Client: The target is a bacterial corrinoid adenosyltransferase: MRLVKVYTKTGDKGTTGLADGSRVSKDDLRLESYGTIDELNSIIGICRQNINTIPAKEQKLLDSWLIAIQNDLFNLGSDLATPLSARWDNMITISEIDVKQLEKIIDYCQNQLPPLHEFVLPGGTLLNSYLHLARTVCRRAERLTVTLSKEKEINLNIIPFINRLSDLLFILSRWVQIIINKNEVTWNKNRGVRELNNISD

The starting nanobody, numbered sequentially like the target, is: QVQLQESGGGLVQPGGSLRLSCAASGFTFRITYERWYRQAPGEEREFVAFIILRIDLTNYADSVKGRFTISRDNGKNTLYLQMNSLKPEDTAVYFCVAYDSSQNRSWGQGTQVTVSS

Predicted structure:
């Protein structure tokens, strides 16, 4: 594939004279939906730049998983952009087999994790922090995609994929700390700012 | 192949209720999500509701939200649409549609719902 042009002017003429707020809202929602998927993909790229904090064996596993997820997210964006009526026979789409693969990774990592008795806070390492950021953006992408599905006929198999991906990102955030023998930061309701005493006076 | 058969349509007075059923047979393990559509005479098919089986997520068209409830009995492979507070504008042929992970569609033949005094 080769990019011929970085910009186009076709959108400039389609936006003038619009009086229907619902049309503008629909276009914004579609753009927001796959723009959020693109944002998620970028954050996963950042996670991949921070894998050197874990042992070499686990680096190879995690990188292979994250690059596969990045390719799935690219295919997901294409799937969202393609009307169901315009599909062709060999088009790559998100399907149940992709969800099952995410579940296999979740199970592999989860079997190595201790029970969690409290909510966790993001932090401890950059990799953990960015995995949590990816999780929250992934959840926003899910909400936007569900809302879009009311306006457009889309491949609804996308939604279980995004849903499971947020679970995977959470599990990975825990897993990357455990394999370097670091405790996760946990929530404590009694450690808010009102309990601080490090300021005299 | 998945085959779908709707039932439960009929004539009902405004404010009444009906429950539509859509029984699936054949390769039902392939179904990943289902939808209800409706079509009034001379109009295009209109989305009514969907359910995504793996995560049990439901959603509705604004025109039916709060009045209609989609559900599924996975043991019987049967999709339902509970329709309450029916209005004359709900008069249509109602279709169920099943989708697999490759977006192949199987349509039912439809069941008539008529809301009239």
């Amino acid at each position: 594939m080769r990019l011929v042009k970085v910009y186009t002017k076709t959108g400039d003429k389609g936006t003038t004279g619009l009086a229907d707020g619902s049309r503008v809202s629909k276009d914004d929602l579609r753009l927001e939906s796959y723009g959020t998927i693109d944002e998620l993909n970028s954050i996963i790229g950042i996670c991949r730049q921070n894998i050197n904090t874990i042992p070499a064996k686990e680096q190879k596993l995690l990188d292979s998983w994250l690059i596969a997820i990045q390719n799935d997210l690219f295919n997901l964006g294409s799937d969202l952009a393609t009307p169901l009526s315009a599909r062709w026979d060999n088009m790559i789409t998100i399907s149940e087999i992709d969800v099952k693969q995410l579940e296999k990774i979740i199970d592999y990592c989860q079997n190595q994790l201790p029970p969690l008795h409290e909510f966790v806070l993001p932090g401890g390492t950059l990799l953990n922090s960015y995995l949590h950021l990816a999780r929250t953006v992934c959840r926003r992408a899910e909400r936007l995609t569900v809302t879009l599905s009311k306006e457009k006929e889309i491949n609804l198999n996308i939604i279980p994929f995004i849903n499971r991906l947020s679970d995977l990102l959470f599990i990975l955030s825990r897993w990357v700390q455990i394999i370097i023998n670091k405790n996760e930061v946990t929530w404590n309701k009694n450690r808010g700012v009102r309990e601080l005493n490090n300021i005299s006076d | 192949q998945v085959q779908l058969q709707e039932s439960g349509g009929g004539l009902v007075q405004p404010g009444g209720s009906l429950r539509l059923s859509c029984a699936a047979s054949g390769f039902t393990f392939r179904i990943t999500y289902e939808r209800w559509y409706r079509q009034a005479p001379g109009e295009e098919r209109e989305f009514v509701a969907f359910i995504i089986l793996r995560i049990d997520l439901t959603n509705y068209a604004d025109s039916v939200k709060g009045r209609f409830t989609i559900s599924r009995d996975n043991g019987k492979n049967t999709l339902y649409l509970q329709m309450n507070s029916l209005k004359p504008e709900d008069t249509a042929v109602y279709f169920c549609v099943a989708y697999d992970s490759s977006q192949n569609r199987s349509w039912g033949q439809g069941t008539q719902v008529t809301v009239s005094s």

Consultant: All structures and binding effects here are computed estimates, not measurements.

Client: The first step is Asn59→Glu in the nanobody's CDR2. The starting design has no reliable placement, so Asn59 has no known partners. Would predicted binding suffer?

Consultant: No, predicted binding actually improves. Glu59 rests against target Val146 and Lys150, where its negative charge plausibly suits the lysine. This becomes the parent sequence.

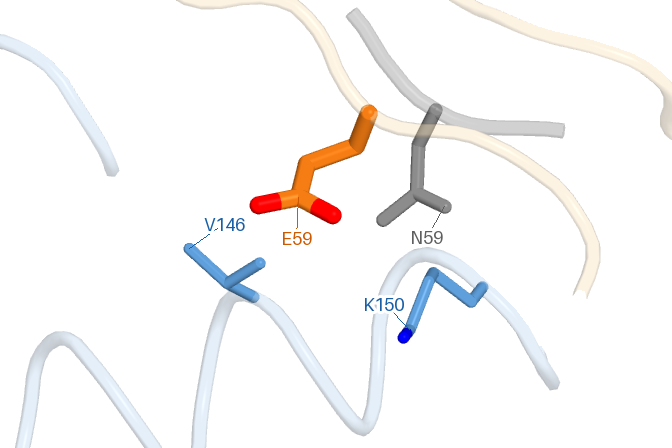
Asn59→Glu beside target Val146 and Lys150, with the old side chain gray, the new one orange and target residues blue. Dashes in these pictures mark polar contacts in a single prediction; the text goes by what most predictions agree on, which may be fewer bonds.

Client: Next come Phe50→Leu and Arg54→Ile in CDR2, with Ser101→Thr in CDR3. Phe50 lies against target Ser149 and Leu156, and Ser101's backbone hydrogen-bonds to Asn157. Arg54 contacts target Glu96 and Val99, forming salt bridges with Glu96 and Glu103 despite nearby Lys100. Is this expected to be a worse binder than the parent sequence?

Consultant: Yes, it is predicted to bind far worse, with no dependable placement. Isoleucine cannot pair with those glutamates, a plausible cause, though the mutations are not separated.

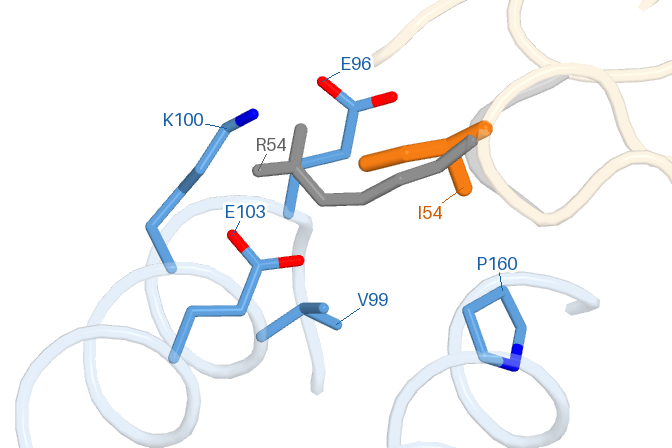
Arg54→Ile with target Glu96, Val99, Lys100 and Glu103.

Client: Is it predicted to bind better or worse after Thr32→Arg in CDR1 and Asn104→Lys in CDR3? Thr32 hydrogen-bonds to target Asn157, while Asn104 has no lasting contact.

Consultant: Much better, by prediction. Arg32 lies against target Glu96 in a salt bridge, and Lys104 finds no steady partner. Binder Tyr33 now hydrogen-bonds to Asn157, and Arg54 and Tyr60 gain backbone hydrogen bonds with target Arg164 and Lys150, respectively. Binder Arg35 loses its salt bridge to Glu153, and both it and Phe50 pack less closely. The new charge pair may explain the gain, but neither mutation is tested alone. Both enter the parent sequence.

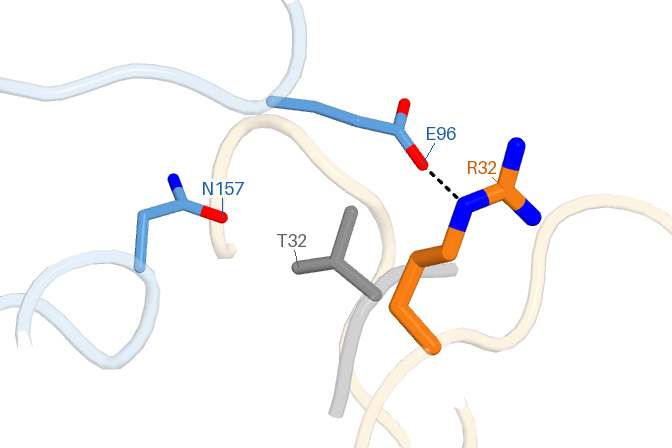
Thr32→Arg with target Glu96 and Asn157.

Client: What happens with Tyr33→Leu, Phe50→Ile and Tyr99→Asn? Tyr33, in CDR1, rests on target Leu156 and hydrogen-bonds to its backbone and to Asn157. Phe50 grazes target Val146, Ser149 and Ile159, and Tyr99, in CDR3, leans on Leu156.

Consultant: Predicted binding drops sharply, and the placement becomes uncertain. Shrinking these aromatic side chains together may leave the target's Leu156 loop poorly covered.

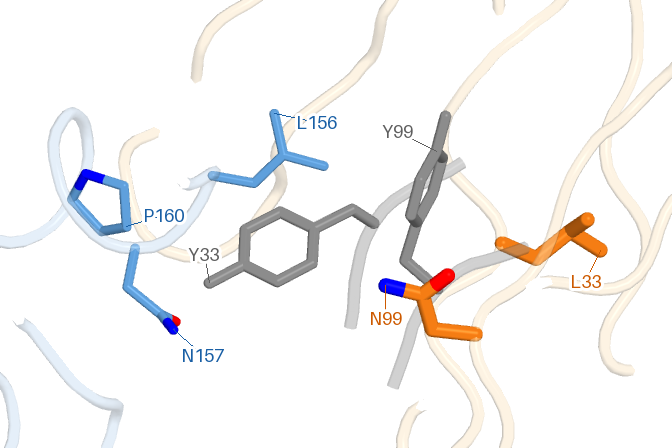
Tyr33→Leu and Tyr99→Asn, overlaid on the parent pose, with target Leu156, Asn157 and Pro160.

Client: How would you characterise the impact of Arg35→Gly, Phe50→Leu and Ile52→Val? Arg35, in CDR1, brushes target Ser149 and Leu156, Phe50 makes only light contact, and Ile52, in CDR2, sits against target Ile159 and Pro160.

Consultant: The modelled bound state is strongly destabilised, with no clear pose. Every replacement is smaller, so together they may leave gaps over this largely nonpolar patch.

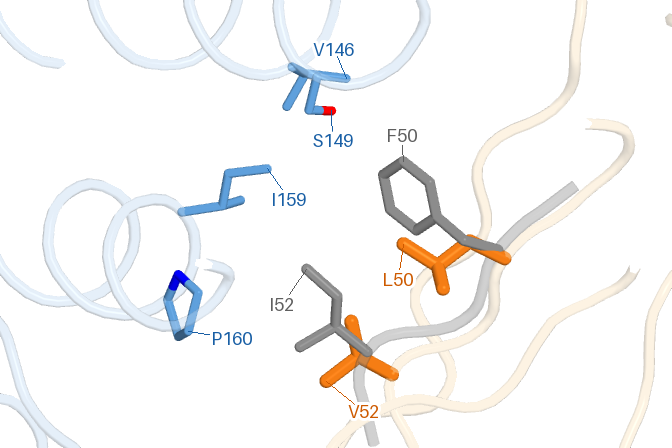
Ile52→Val and Phe50→Leu, overlaid on the parent pose, with target Val146, Ser149, Ile159 and Pro160.

Client: If Arg35→Lys, Tyr99→Asn and Ser102→Arg were made, would modelled binding suffer? Arg35 and Tyr99 both reach target Leu156, while Ser102, in CDR3, has no regular partner.

Consultant: Yes, predicted binding suffers badly, and no convincing placement remains. Position 35 stays positive, so losing the ring at 99 is a tempting explanation, but any of these mutations could contribute.

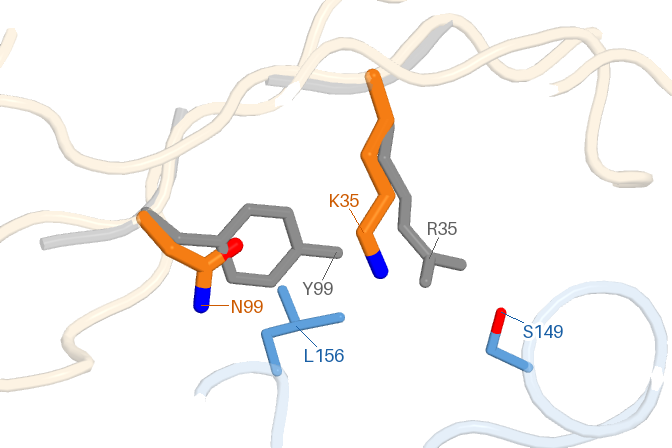
Arg35→Lys and Tyr99→Asn, overlaid on the parent pose, with target Ser149 and Leu156.

Client: Is it predicted to be a worse binder after Arg32→Lys, Tyr33→Ile and Arg35→His, all in CDR1? Arg32 pairs with target Glu96, Tyr33 holds Leu156 and Asn157, and Arg35 skims Ser149 and Leu156.

Consultant: Yes, far worse in the prediction, with no settled pose. Lysine keeps the charge but has less reach than arginine, and branched isoleucine may fit poorly at 33. Their effects cannot be told apart.

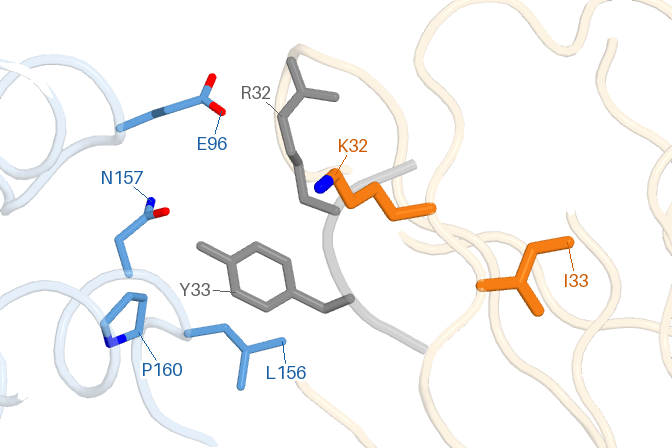
Tyr33→Ile and Arg32→Lys, overlaid on the parent pose, with target Glu96, Leu156 and Asn157.

Client: Would it be expected to bind better or worse after Tyr33→Ser and Tyr99→Gly? Both tyrosines lie against target Leu156, and Tyr33 also hydrogen-bonds to that loop.

Consultant: Much worse, apparently, as the prediction no longer places it reliably. Serine and glycine offer almost no nonpolar surface, which probably leaves the leucine exposed.

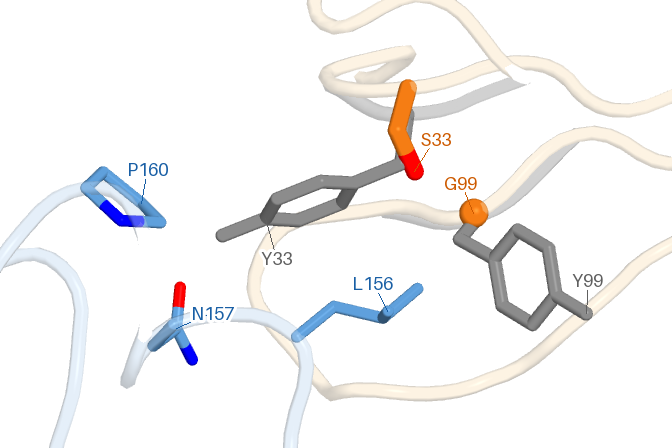
Tyr33→Ser and Tyr99→Gly, overlaid on the parent pose, with target Leu156, Asn157 and Pro160.

Client: What happens to computed binding with Glu34→Met alone? This CDR1 glutamate has no consistent target contact.

Consultant: Predicted binding falls steeply, and the pose becomes unreliable. The contacts do not explain this. An indirect effect on the loop, in this particular sequence, is possible.

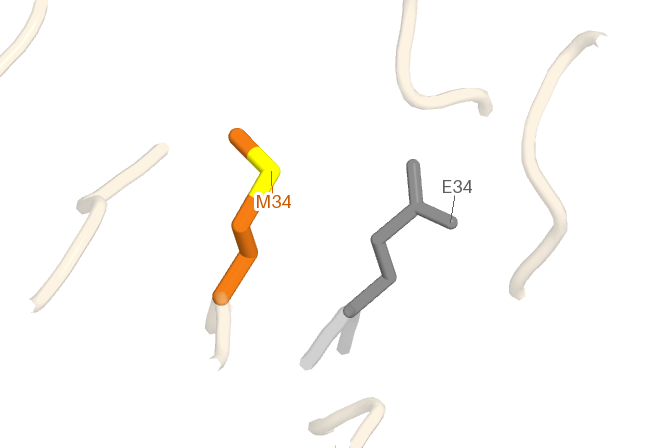
Glu34→Met, with no target residue near enough to draw.

Client: How do Glu59→Asn and Gln103→His affect the bound state? Glu59 contacts target Val146 and now forms a salt bridge with Lys150. Gln103, in CDR3, nestles against target Asn155 and Leu156, hydrogen-bonding to the former and to the latter's backbone.

Consultant: The computed bound state is greatly destabilised and has no definite pose. Restoring Asn59 undoes the first step's helpful mutation, and a rigid histidine ring may miss glutamine's hydrogen bonds. Either could matter.

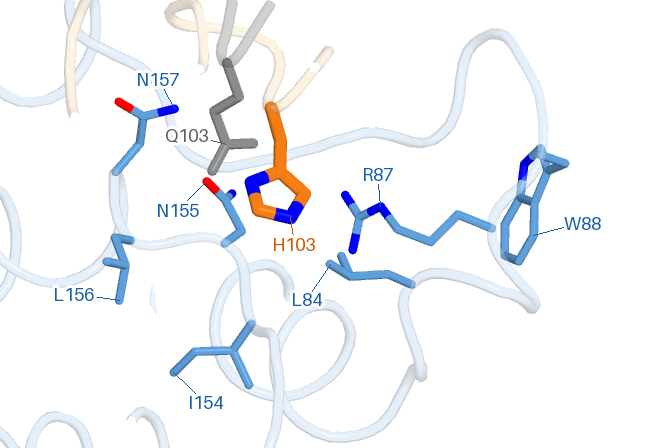
Gln103→His with target residues including Asn155, Leu156 and Asn157.

Client: Would predicted binding suffer from Tyr33→Thr, Arg35→Lys and Leu57→Ser? Tyr33 holds the target's Leu156 loop, Arg35 brushes Ser149 and Leu156, and Leu57, in CDR2, only just reaches target Val146 and Ile159.

Consultant: Yes, it is expected to suffer greatly, with no trustworthy placement. Small polar residues at 33 and 57 seem poor partners for these nonpolar side chains, though no single cause is isolated.

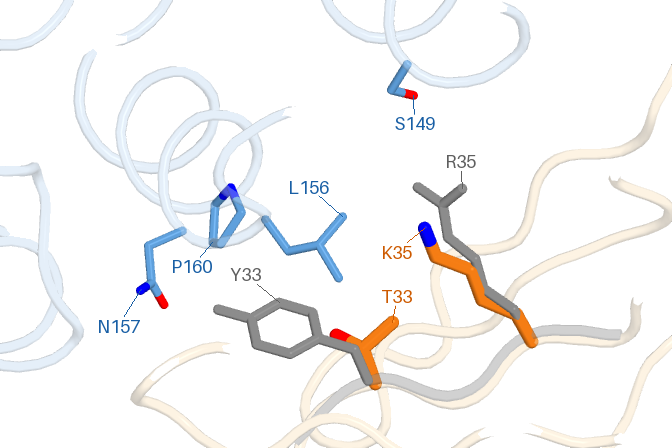
Tyr33→Thr and Arg35→Lys, overlaid on the parent pose, with target Ser149, Leu156 and Asn157.

Client: Is it expected to be a worse binder after Arg105→Asp? This CDR3 arginine forms a salt bridge with target Glu153.

Consultant: Yes, it is predicted to bind far worse and loses its defined pose. Aspartate would put a negative charge near the glutamate, probably turning attraction into repulsion.

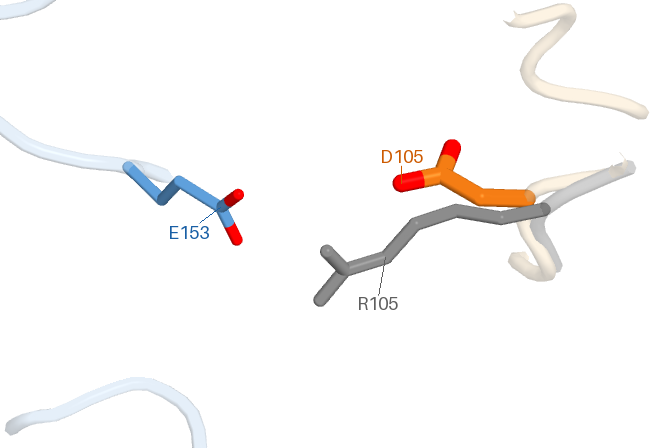
Arg105→Asp, overlaid on the parent pose, with target Glu153.

Client: Is it predicted to bind better or worse after Tyr33→Lys and Ile55→Arg? Tyr33 engages target Leu156 and Asn157, while Ile55, in CDR2, rests on target Pro160 and Asn163.

Consultant: Far worse, by prediction, with the placement left uncertain. Both mutations bring positive charge to uncharged contact sites, where burying it is probably costly.

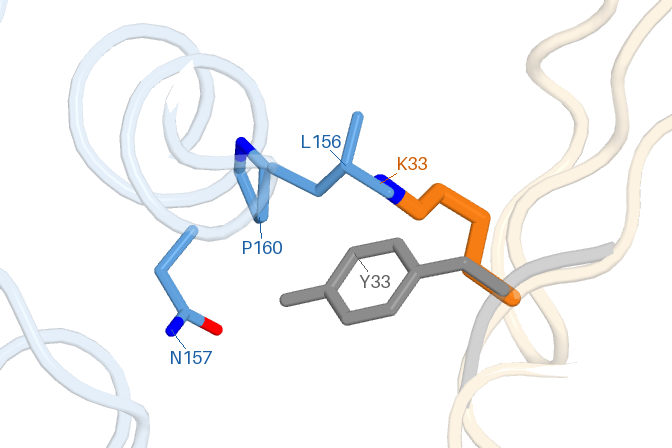
Tyr33→Lys, overlaid on the parent pose, with target Leu156, Asn157 and Pro160.

Client: What happens in the Ser101→His variant? Ser101 sits against target Glu96, and its backbone hydrogen-bonds to Asn157.

Consultant: Expected binding goes down sharply, and no firm pose emerges. Histidine could keep a backbone bond, so the trouble may be fitting its ring where a small serine sits.

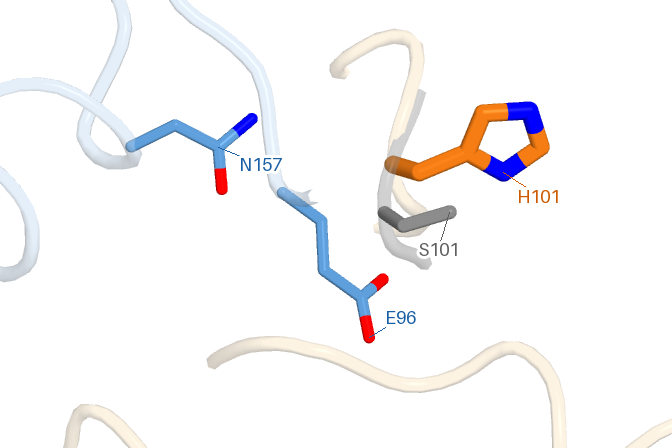
Ser101→His with target Glu96 and Asn157.

Client: How would you characterise the impact of Tyr33→Met, Glu34→Met and Leu57→Met? Tyr33 packs and hydrogen-bonds at the target's Leu156 loop, Glu34 has no steady partner, and Leu57 grazes target Val146 and Ile159.

Consultant: The modelled bound state is strongly stabilised, making this the parent sequence. Met57 settles against Val146 and Ile159, plausibly because its longer, flexible side chain reaches them better. Met33 only brushes Leu156, and Met34 has no steady contact. Binder Tyr37 and Tyr99 gain hydrogen bonds to target Glu153, with Tyr99 also lying against it. Binder Arg54 is no longer near the like charge of target Arg164, and Ser101 loses its contacts.

No single mutation can take the credit. Still, Tyr33's hydrogen bonds are dispensable here, and Met34, harmful alone, is accommodated in this combination.

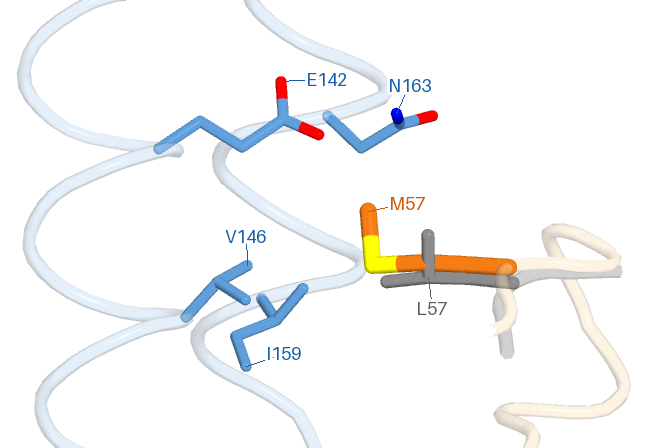
Leu57→Met with target Glu142, Val146, Ile159 and Asn163.

Client: If Ile52→Val, Arg54→Glu and Tyr99→Asn were made, would modelled binding suffer? Ile52 contacts target Ile159, and Tyr99 holds Glu153. Arg54 pairs with target Glu96 and Glu103, lies against Lys100 and makes a backbone hydrogen bond with Arg164.

Consultant: Yes, predicted binding suffers severely, leaving no credible pose. Glu54 would face the target's glutamates and probably be repelled, while the smaller residues at 52 and 99 may add to the loss.

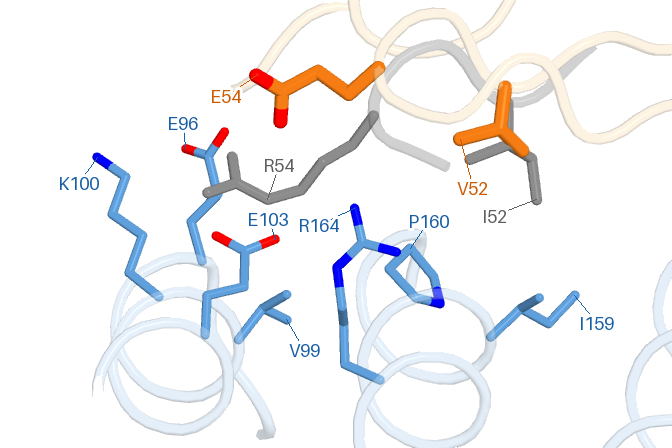
Arg54→Glu and Ile52→Val, overlaid on the parent pose, with target residues including Glu96, Glu103 and Ile159.

Client: Is it expected to be a worse binder after Arg105→Lys? Arg105 still forms its salt bridge with target Glu153.

Consultant: No, it is predicted to bind about the same. Lys105 keeps the salt bridge and lies against Glu153. Taken with the aspartate result, this suggests that positive charge matters more here than exact shape. The parent sequence keeps arginine.

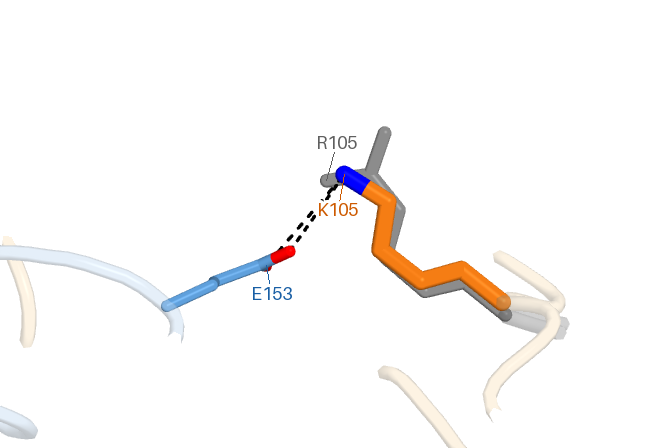
Arg105→Lys with target Glu153.

Client: Would it be expected to bind better or worse after Ile55→Pro? Ile55 sits against target Ile159, Pro160 and Asn163.

Consultant: Much worse, apparently, with no secure placement predicted. Proline offers less reach and restricts the backbone, so it may both weaken packing and distort CDR2 beside Arg54.

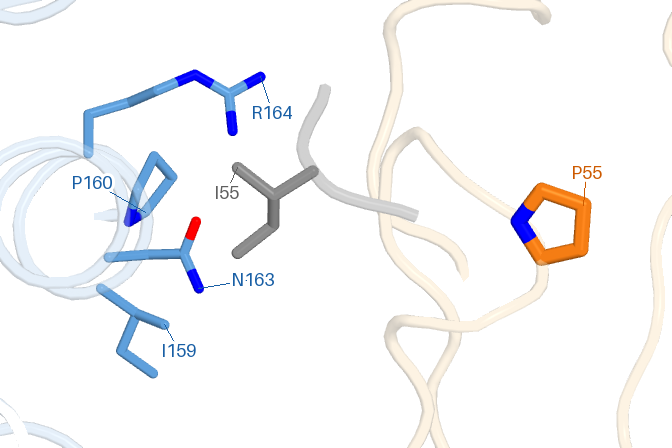
Ile55→Pro with target Ile159, Pro160, Asn163 and Arg164.

Client: Which design comes out best overall?

Consultant: The one carrying Thr32→Arg, Tyr33→Met, Glu34→Met, Leu57→Met, Asn59→Glu and Asn104→Lys. It is predicted to bind far better than the start, with a confidently modelled interface.

Its sequence is: QVQLQESGGGLVQPGGSLRLSCAASGFTFRIRMMRWYRQAPGEEREFVAFIILRIDMTEYADSVKGRFTISRDNGKNTLYLQMNSLKPEDTAVYFCVAYDSSQKRSWGQGTQVTVSS

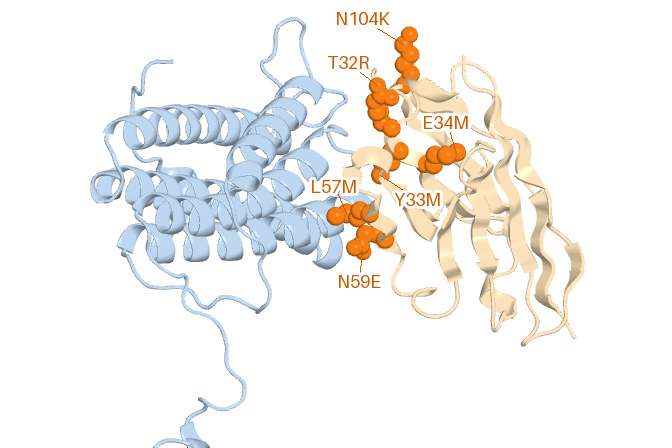
The final complex, with the target pale blue, the nanobody pale orange and side chains that differ from the start as orange spheres.

Client: What does this target want from a binder?

Consultant: The predictions favor complementary charges around a nonpolar centre. Binder Arg32 and Arg54 meet target Glu96, with Arg54 also reaching Glu103. Binder Glu59 meets Lys150. Target Glu153 takes arginine or lysine at binder position 105, plus hydrogen bonds from Tyr37 and Tyr99.

In the centre, they favor substantial nonpolar side chains, with binder Ile52, Ile55 and Met57 covering the patch formed by target Val146, Ile159 and Pro160. Binder Gln103 packs and hydrogen-bonds at the target's Leu156 loop, where position 33 fares well as tyrosine or, in the final combination, methionine.

They disfavor negative charge facing the target's glutamates, proline at binder position 55 and histidine at 101. Shrinking the packing residues or making them charged also looks unfavorable, though that evidence comes from combined mutations. Even a position without target contact, such as 34, can change the predicted outcome depending on the surrounding sequence.